# Minibinder substitutions against a flavodoxin domain-containing protein

The target was a flavodoxin domain-containing protein from Bacteria candidate phyla.

Target sequence: MSEIAIYFSGTGHNEKIAYEIASLKGIDIAKIEDSLKRNFFRDSFYALTKKNVPFKLSTELSTEHDKIYLLTPVWAGHLPAPVVSFLRKYSENLKNKIITLISVSGFGEKNAKIVDQIYKITGNKPQNFLFLKDSELESGEYKKKLETFLQIKEH

Starting binder sequence: DLVEEFGNEEPSEEYEEALYEMLEMIRDMFEELDEREAELDASGAEDEAAQASRREIRARKENARENRADFEEILRLYLERKAQ

In silico complex, binder last:
């Protein structure tokens, strides 16, 4: 039984949380890498059109990973196109896994849409989800929320 | 160049909805940036961190204006093709 954190990050916030989880739980980590030159507005528009784009996964997703921590921003109320492309490619692998969704986003996005989007693509609804704002990461306010969500207690 | 990349797409309901949603998102960004700026102004903070925040907000607004203009042109070209 093994766990993996899989992330896509535009501004580094989702990457930060992914590494914190991987470090705290001692689990594998993989980056969804976008091969297109980054432009927030172009990327957001691809997310709105729901088109597939090329991507690379920095670490292989194996059949032995039972639990997935998926970390992604929300762009224009939707998953980024590289994340959609990842979910489509690995939909059979993800179908029966436990998915925990964590999302850091900044601009009043409607987070319920991405849960539905993941379900529609994979046939598997995230069991748990945590939505954070960019400002909460910048201020440090996210730490208590994340600790509670992960059920981590200090002694 | 966003106009070259997106300015020739064939008409479709999905693509049209995406264009209007994109412009709505950009409008929402301006509203959020205006709110952040107003909060910063109301705080009275004038230290380097506050000034850096104001510069970031200004830069983000300028970038958003440039991209809004591109998507408005993309929409104009789209509506022109749809009308044909």
């Amino acid at each position: 039984m093994s766990e993996i954190a899989i992330y896509f990050s535009g501004t580094g916030h989702n990457e930060k949380i992914a590494y914190e989880i991987a470090s705290l739980k001692g689990i594998d980590i993989a980056k969804i890498e976008d091969s297109l030159k980054r432009n927030f507005f172009r990327d957001s528009f691809y997310a709105l059109t729901k088109k597939n784009v090329p991507f690379k996964l920095s670490t292989e997703l194996s059949t032995e990973h039972d639990k997935i921590y998926l970390l992604t921003p929300v762009w224009a109320g939707h998953l980024p196109a590289p994340v959609v492309s990842f979910l489509r490619k690995y939909s059979e692998n993800l179908k029966n896994k436990i998915i925990t969704l964590i999302s850091v986003s900044g601009f009043g996005e409607k987070n319920a849409k991405i849960v539905d989007q993941i379900y529609k693509i994979t046939g598997n609804k995230p069991q748990n989800f945590l939505f954070l704002k960019d400002s909460e990461l910048e201020s440090g306010e996210y730490k208590k929320k994340l600790e509670t969500f992960l059920q981590i207690k200090e002694h | 160049d966003l106009v070259e990349e997106f300015g020739n797409e064939e008409p479709s309901e999905e693509y049209e909805e995406a264009l209007y949603e994109m412009l709505e998102m950009i409008r929402d960004m301006f509203e959020e940036l205006d709110e952040r700026e107003a909060e910063l102004d109301a705080s009275g903070a004038e230290d380097e961190a506050a000034q850096a925040s104001r510069r970031e907000i200004r830069a983000r607004k300028e970038n958003a204006r440039e991209n809004r203009a591109d998507f408005e042109e993309i929409l104009r070209l789209y509506l022109e093709r749809k009308a044909q």

All structures and outcomes here were computed rather than measured, and real binding may differ.

## Helices 1 and 2 around target F45

The first design substituted F6Y in binder helix 1 and R36N in helix 2, and predicted affinity fell relative to the starting baseline. F6 had packed against target R42, F45 and Y46, whereas R36 had no steady contact. The added hydroxyl may have suited that largely aromatic patch poorly, but no reliable pose emerged to show it.

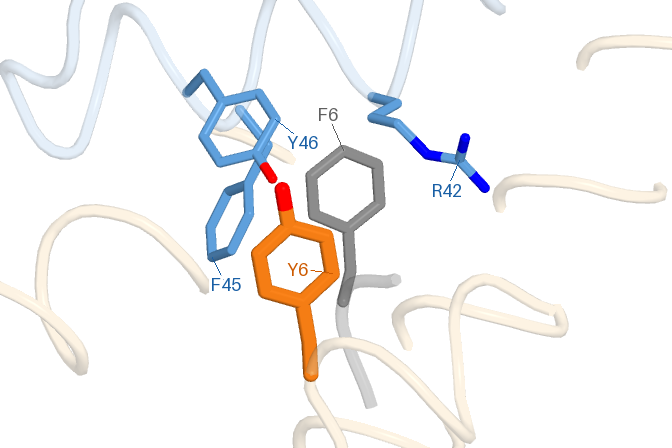
F6Y beside target R42, F45 and Y46, with the old side chain gray, the new one orange and target residues blue. In every panel, a dashed line is a polar contact in that particular model; only those that persist from model to model count as bonds in the text.

L2F in helix 1 and L19I in helix 2 were together disfavored by the calculation. L2 had rested on target R42, and L19 on target F45. Isoleucine branches close to the backbone and might have fitted the helix less well, although the uncertain pose left the cause open.

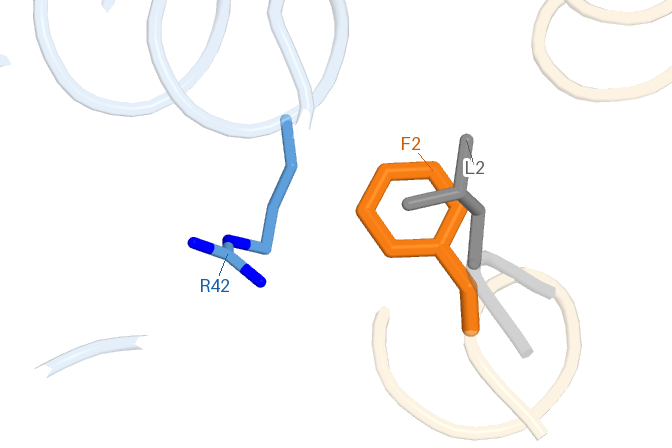
L2F near target R42, with the variant laid onto the earlier pose.

With F6I and M22F, the modelled interaction got weaker. M22, in helix 2, had lain among target F41, S44, F45 and L48, where a flexible chain can adapt more easily than a rigid ring. F6I also removed an aromatic contact. The complex could not be placed with confidence, and either change could have been responsible.

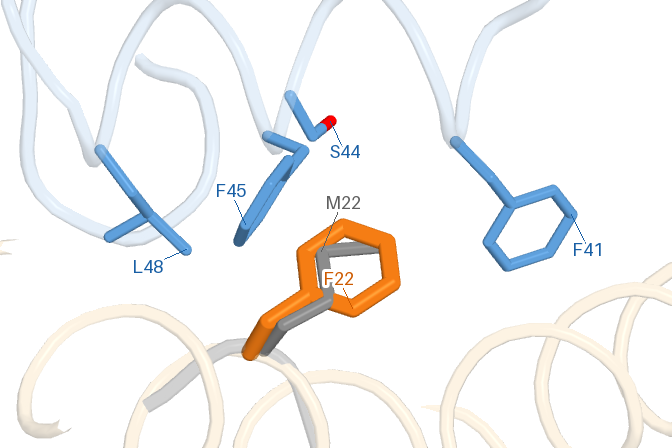
M22F among target F41, S44, F45 and L48, with the variant laid onto the earlier pose.

Combining E9T and A18L was predicted to diminish binding. E9, in the loop after helix 1, had formed a salt bridge with target K51 that threonine cannot make. A18, in helix 2, had fitted against target F45, L48 and T49, perhaps leaving no room for leucine. No dependable pose was available to check this.

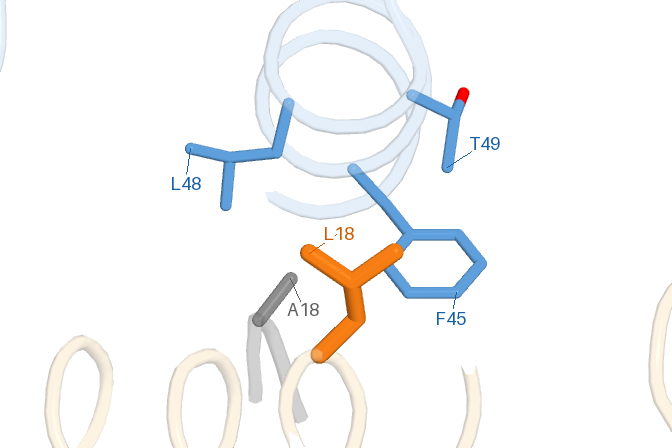
A18L beside target F45, L48 and T49.

## Helix 3 and the edges of the interface

E21G in helix 2 and N67D in helix 3 left predicted affinity about level, so the baseline stayed. Glycine gave up the contact with target L48, while the similarly sized D67 still packed on target F41. Binder E5, M22 and M25 also lost packing on target R42, L48 and S44, respectively, at little apparent net cost.

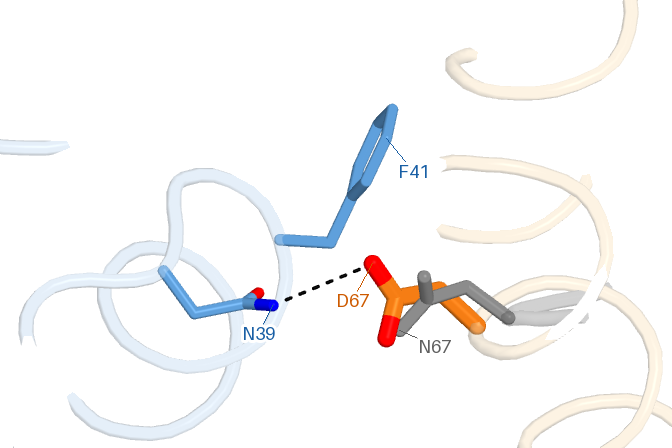
N67D near target N39 and F41, with the old binder laid onto the new pose.

The pair L19Y and A64W was predicted to destabilize the complex. L19 had packed on target F45, and A64 in helix 3 had only grazed target F41. Both replacements were bulky rings, so crowding was plausible, though the model settled on no clear arrangement.

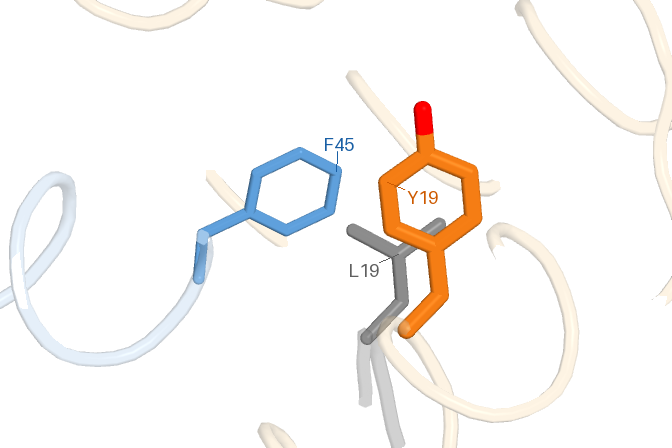
L19Y beside target F45.

E5V in helix 1, with N63D in helix 3, raised predicted affinity sharply and became the baseline. E5 had packed on target R42 and hydrogen-bonded to target Y46; valine only brushed target Y46 and K51. Binder F6 traded target R42 for K51, and M25 lost target S44 and A76. D63, like N63, scarcely reached target F41. These contacts did not explain the gain.

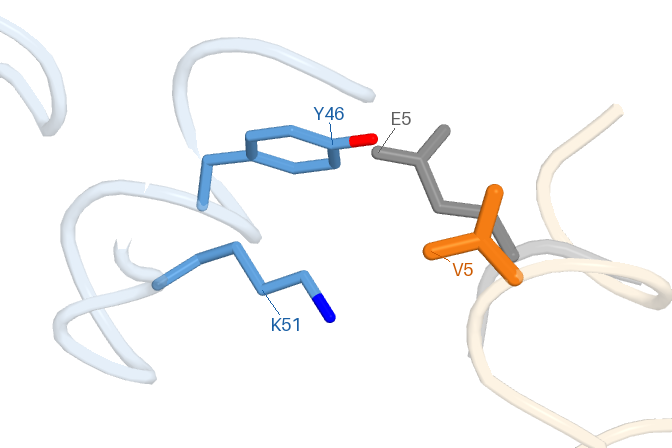
E5V near target Y46 and K51, with the old binder laid onto the new pose.

For L2Y and E14Y, the modelled interaction was essentially unchanged, and neither was kept. Y2 preserved packing on target R42 and added a hydrogen bond to target N39, so an aromatic ring could fit here. In helix 2, Y14 exchanged a salt bridge with target K50 for packing on target T49 and K50. Binder F6 lost target K51 and Y15 lost target T49, perhaps offsetting the new contacts.

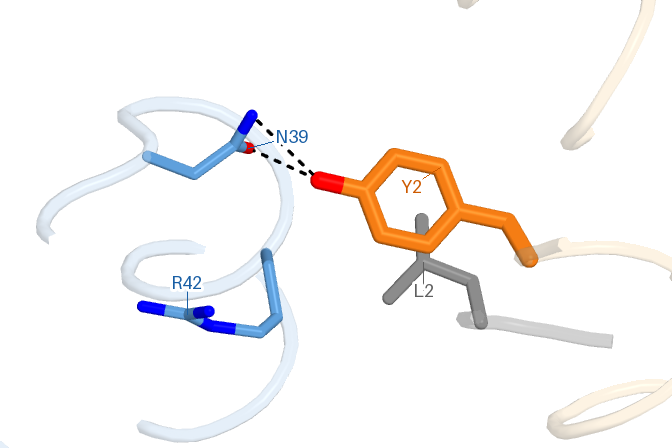
L2Y beside target N39 and R42.

## The binding face of helix 2 and its neighbours

A design with V5E, G7A, M25F and E31V was favored by the calculation and became the baseline. M25, in helix 2, had packed only on target F40, while the broader F25 also covered target S44 and A76. Restoring E5 recovered the hydrogen bond to target Y46. Binder A18 gained target T49, and F6 lost target K51. A7 and V31 made no steady target contact, though alanine generally supports a helix better than glycine. The ring at 25 was a plausible contributor, but was not tested alone.

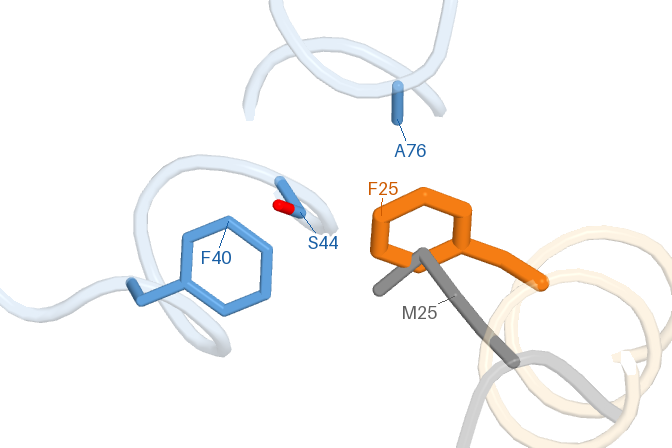
M25F against target F40, S44 and A76.

Predicted affinity fell steeply with E5L, F6L, E9R and L19F, and no trustworthy pose remained. The design removed the group that hydrogen-bonded to target Y46, took away the ring against target R42, F45 and Y46, and enlarged a side chain facing target F45. It also put a positive charge where E9 had paired with target K51, which may have caused repulsion.

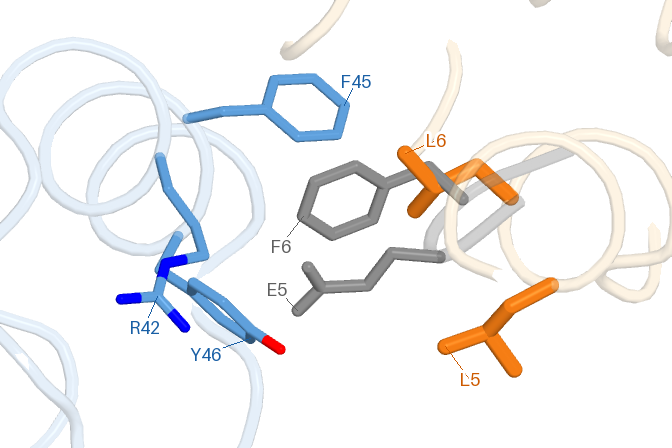
F6L and E5L near target R42, F45 and Y46, with the variant laid onto the earlier pose.

E56S and R60Q, both in helix 3, were predicted to boost binding and were carried into the baseline. Neither original residue had a steady target contact, and of the new ones only Q60 lightly touched the target, at F107. However, binder F25, M29 and L33 now packed on that loop phenylalanine, while Y15 lost target T49. Removing the long charged side chains may have let the ring settle against helix 2.

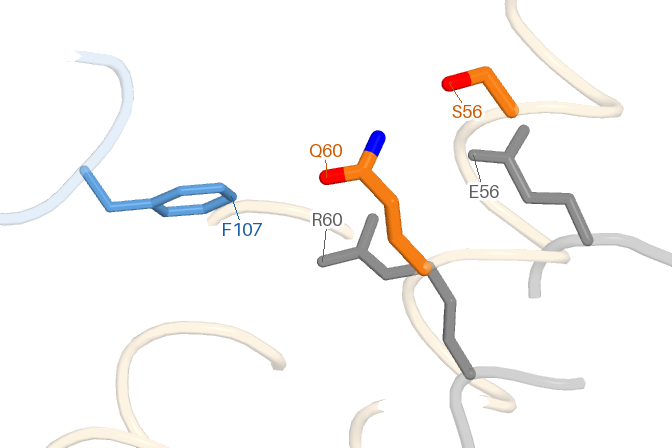
R60Q and E56S, with target F107.

F6M, A18N, Q60K and D63E together made the modelled interaction much weaker. F6 lost its ring, and a larger polar group replaced A18 against target F45, L48 and T49. K60 returned a positive charge near target F107, and E63 lengthened a side chain that by now packed on target F41. With the pose unresolved, these effects could not be separated.

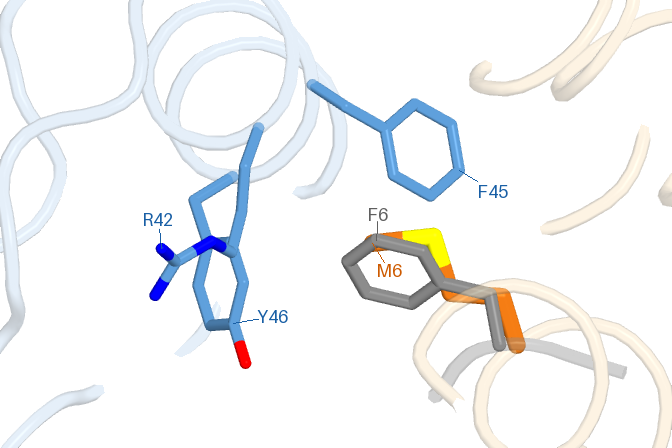
F6M near target R42, F45 and Y46, with the variant laid onto the earlier pose.

The helix 2 substitutions M22W and F25Y were strongly disfavored by the calculation. W22 kept the methionine's partners, but Y25 retained only target A76, losing F40, S44 and F107. Binder A18, I26 and M29 lost target F45, F41 and F107, respectively, although Y15 regained target T49. The extra bulk, or the new hydroxyl, may have disrupted close hydrophobic packing.

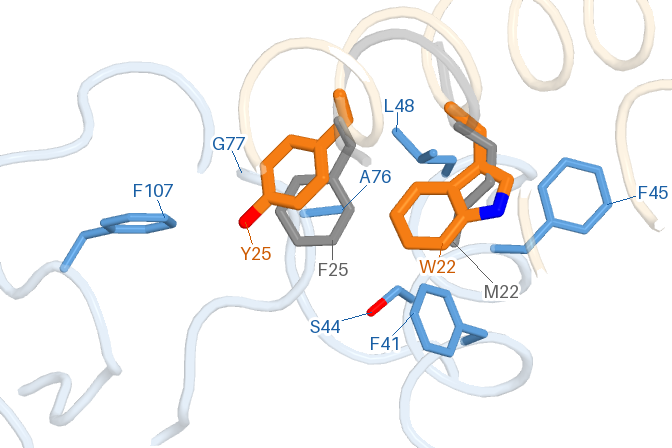
M22W and F25Y among target F41, S44, F45, L48, A76, G77 and F107.

## Around target F41, F45 and F107

E9G, E32M, A64L and N67K lowered predicted affinity. Glycine removed the salt bridge to target K51. M32 in helix 2 still packed on target F107, and L64 and K67 in helix 3 still met target F41. Yet binder I26 and M29 lost target F41, and F25 lost target F107, suggesting that the larger helix 3 residues may have displaced helix 2 contacts.

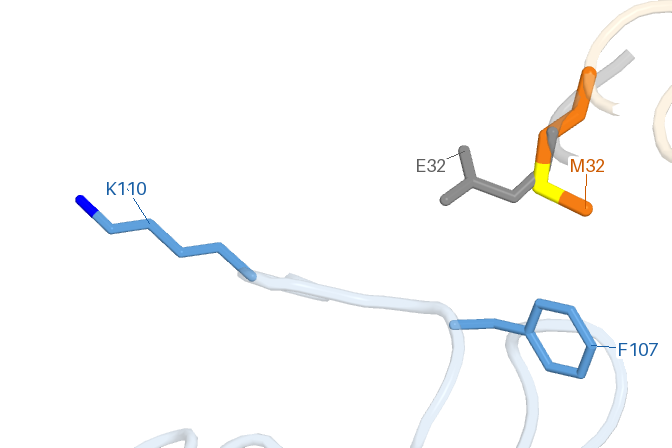
E32M near target F107 and K110.

A18L, this time with F71N, was predicted to destabilize the complex severely. F71 in helix 3 and A18 had both packed on target F45, so that ring faced a polar replacement at one position and added bulk at the other. The pose was unreliable, but the result again fitted a need for a small residue at 18.

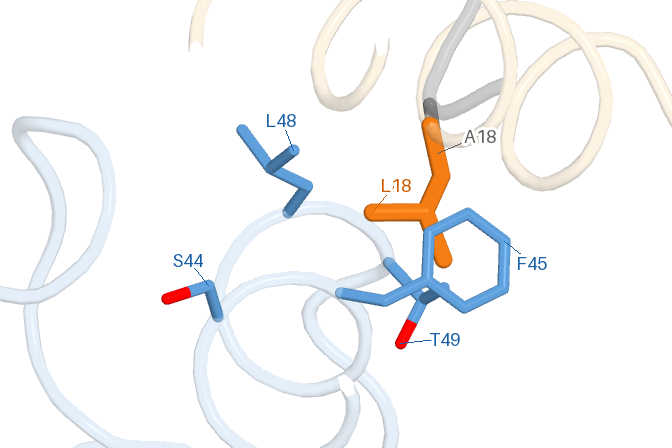
A18L beside target S44, F45, L48 and T49, with the variant laid onto the earlier pose.

A large fall in predicted affinity followed E5A and L33F. Alanine lost the packing and salt bridge with target R42 and the hydrogen bond to target Y46. F33, in helix 2, failed to keep leucine's contact with target F107. Binder R36 also lost that ring and its hydrogen bond to the target G106 backbone, and D63 left target F41. Since valine at 5 had appeared in a favored design, disruption at the F107 loop may have mattered more.

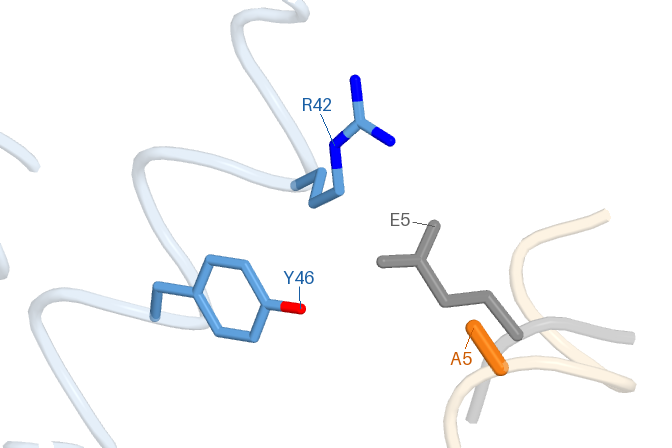
E5A beside target R42 and Y46.

D63P and F71L, both in helix 3, were predicted to diminish binding greatly. D63 had packed on target F41, and F71 on target F45. Proline can break a helix, and leucine offers no aromatic face. Either could have mattered, as no convincing pose was found.

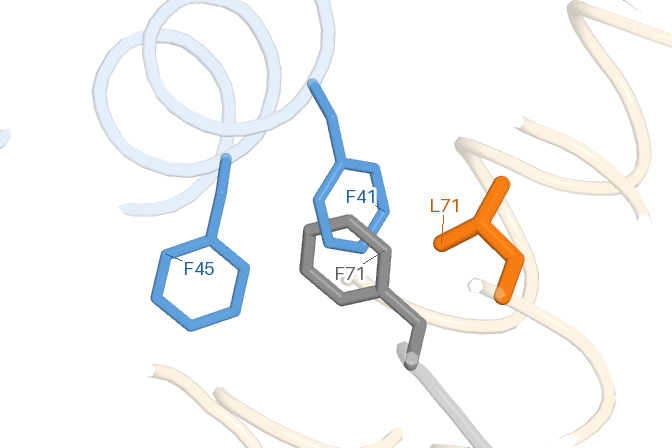
F71L near target F41 and F45.

With A49E and N67T in helix 3, the modelled interaction weakened. Position 49 stayed clear of the target, and T67 still packed on target F41. However, binder I26 lost target F41, F25 lost target F107, and R36 lost its bond to target G106. Branched threonine may have shifted the packing in a way that aspartate had not.

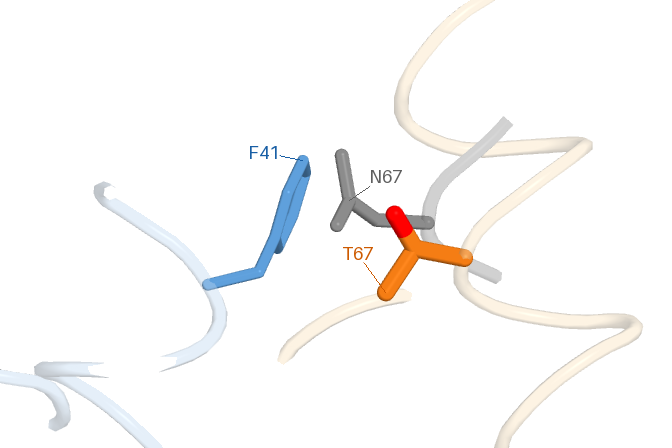
N67T beside target F41.

## The complex and the target's preferences

The best design overall was the baseline reached with E56S and R60Q, which also carried G7A, M25F, E31V and N63D. The calculation favored it strongly over the start and modelled its interface with confidence.

Final binder sequence: DLVEEFANEEPSEEYEEALYEMLEFIRDMFVELDEREAELDASGAEDEAAQASRRSIRAQKEDARENRADFEEILRLYLERKAQ

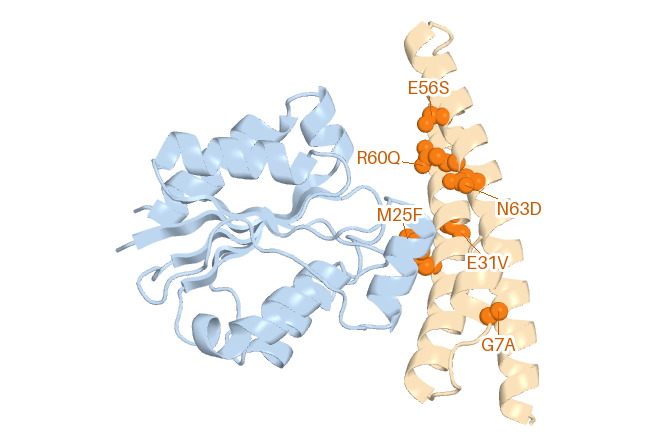
The whole final complex, with the target pale blue, the binder pale orange and side chains that differ from the start as orange spheres.

The predictions favored a close hydrophobic fit around the target's exposed phenylalanines, although substitutions always came in groups, so individual preferences remain inferences. Target F45 was enclosed by aromatic binder residues F6, Y15 and F71, a small A18, and aliphatic L19 and M22. Target F40 and F41 were covered by binder M22, F25, I26 and M29, with compact D63, A64 and N67 flanking F41. Target F107 lay against binder F25, M29, E32, L33 and R36, with neutral Q60 nearby.

At the rim, the favored design placed acidic E5 and E9 opposite target R42 and K51, and R36 donated a hydrogen bond to the target G106 backbone. Binder positions 2, 14 and 21 appeared more tolerant.

The predictions argued against enlarging binder positions 18, 22, 33 or 64, replacing F6, L19 or F71, adding a hydroxyl to F25, removing the negative charge at 9, or putting proline at 63 or lysine or threonine at 67.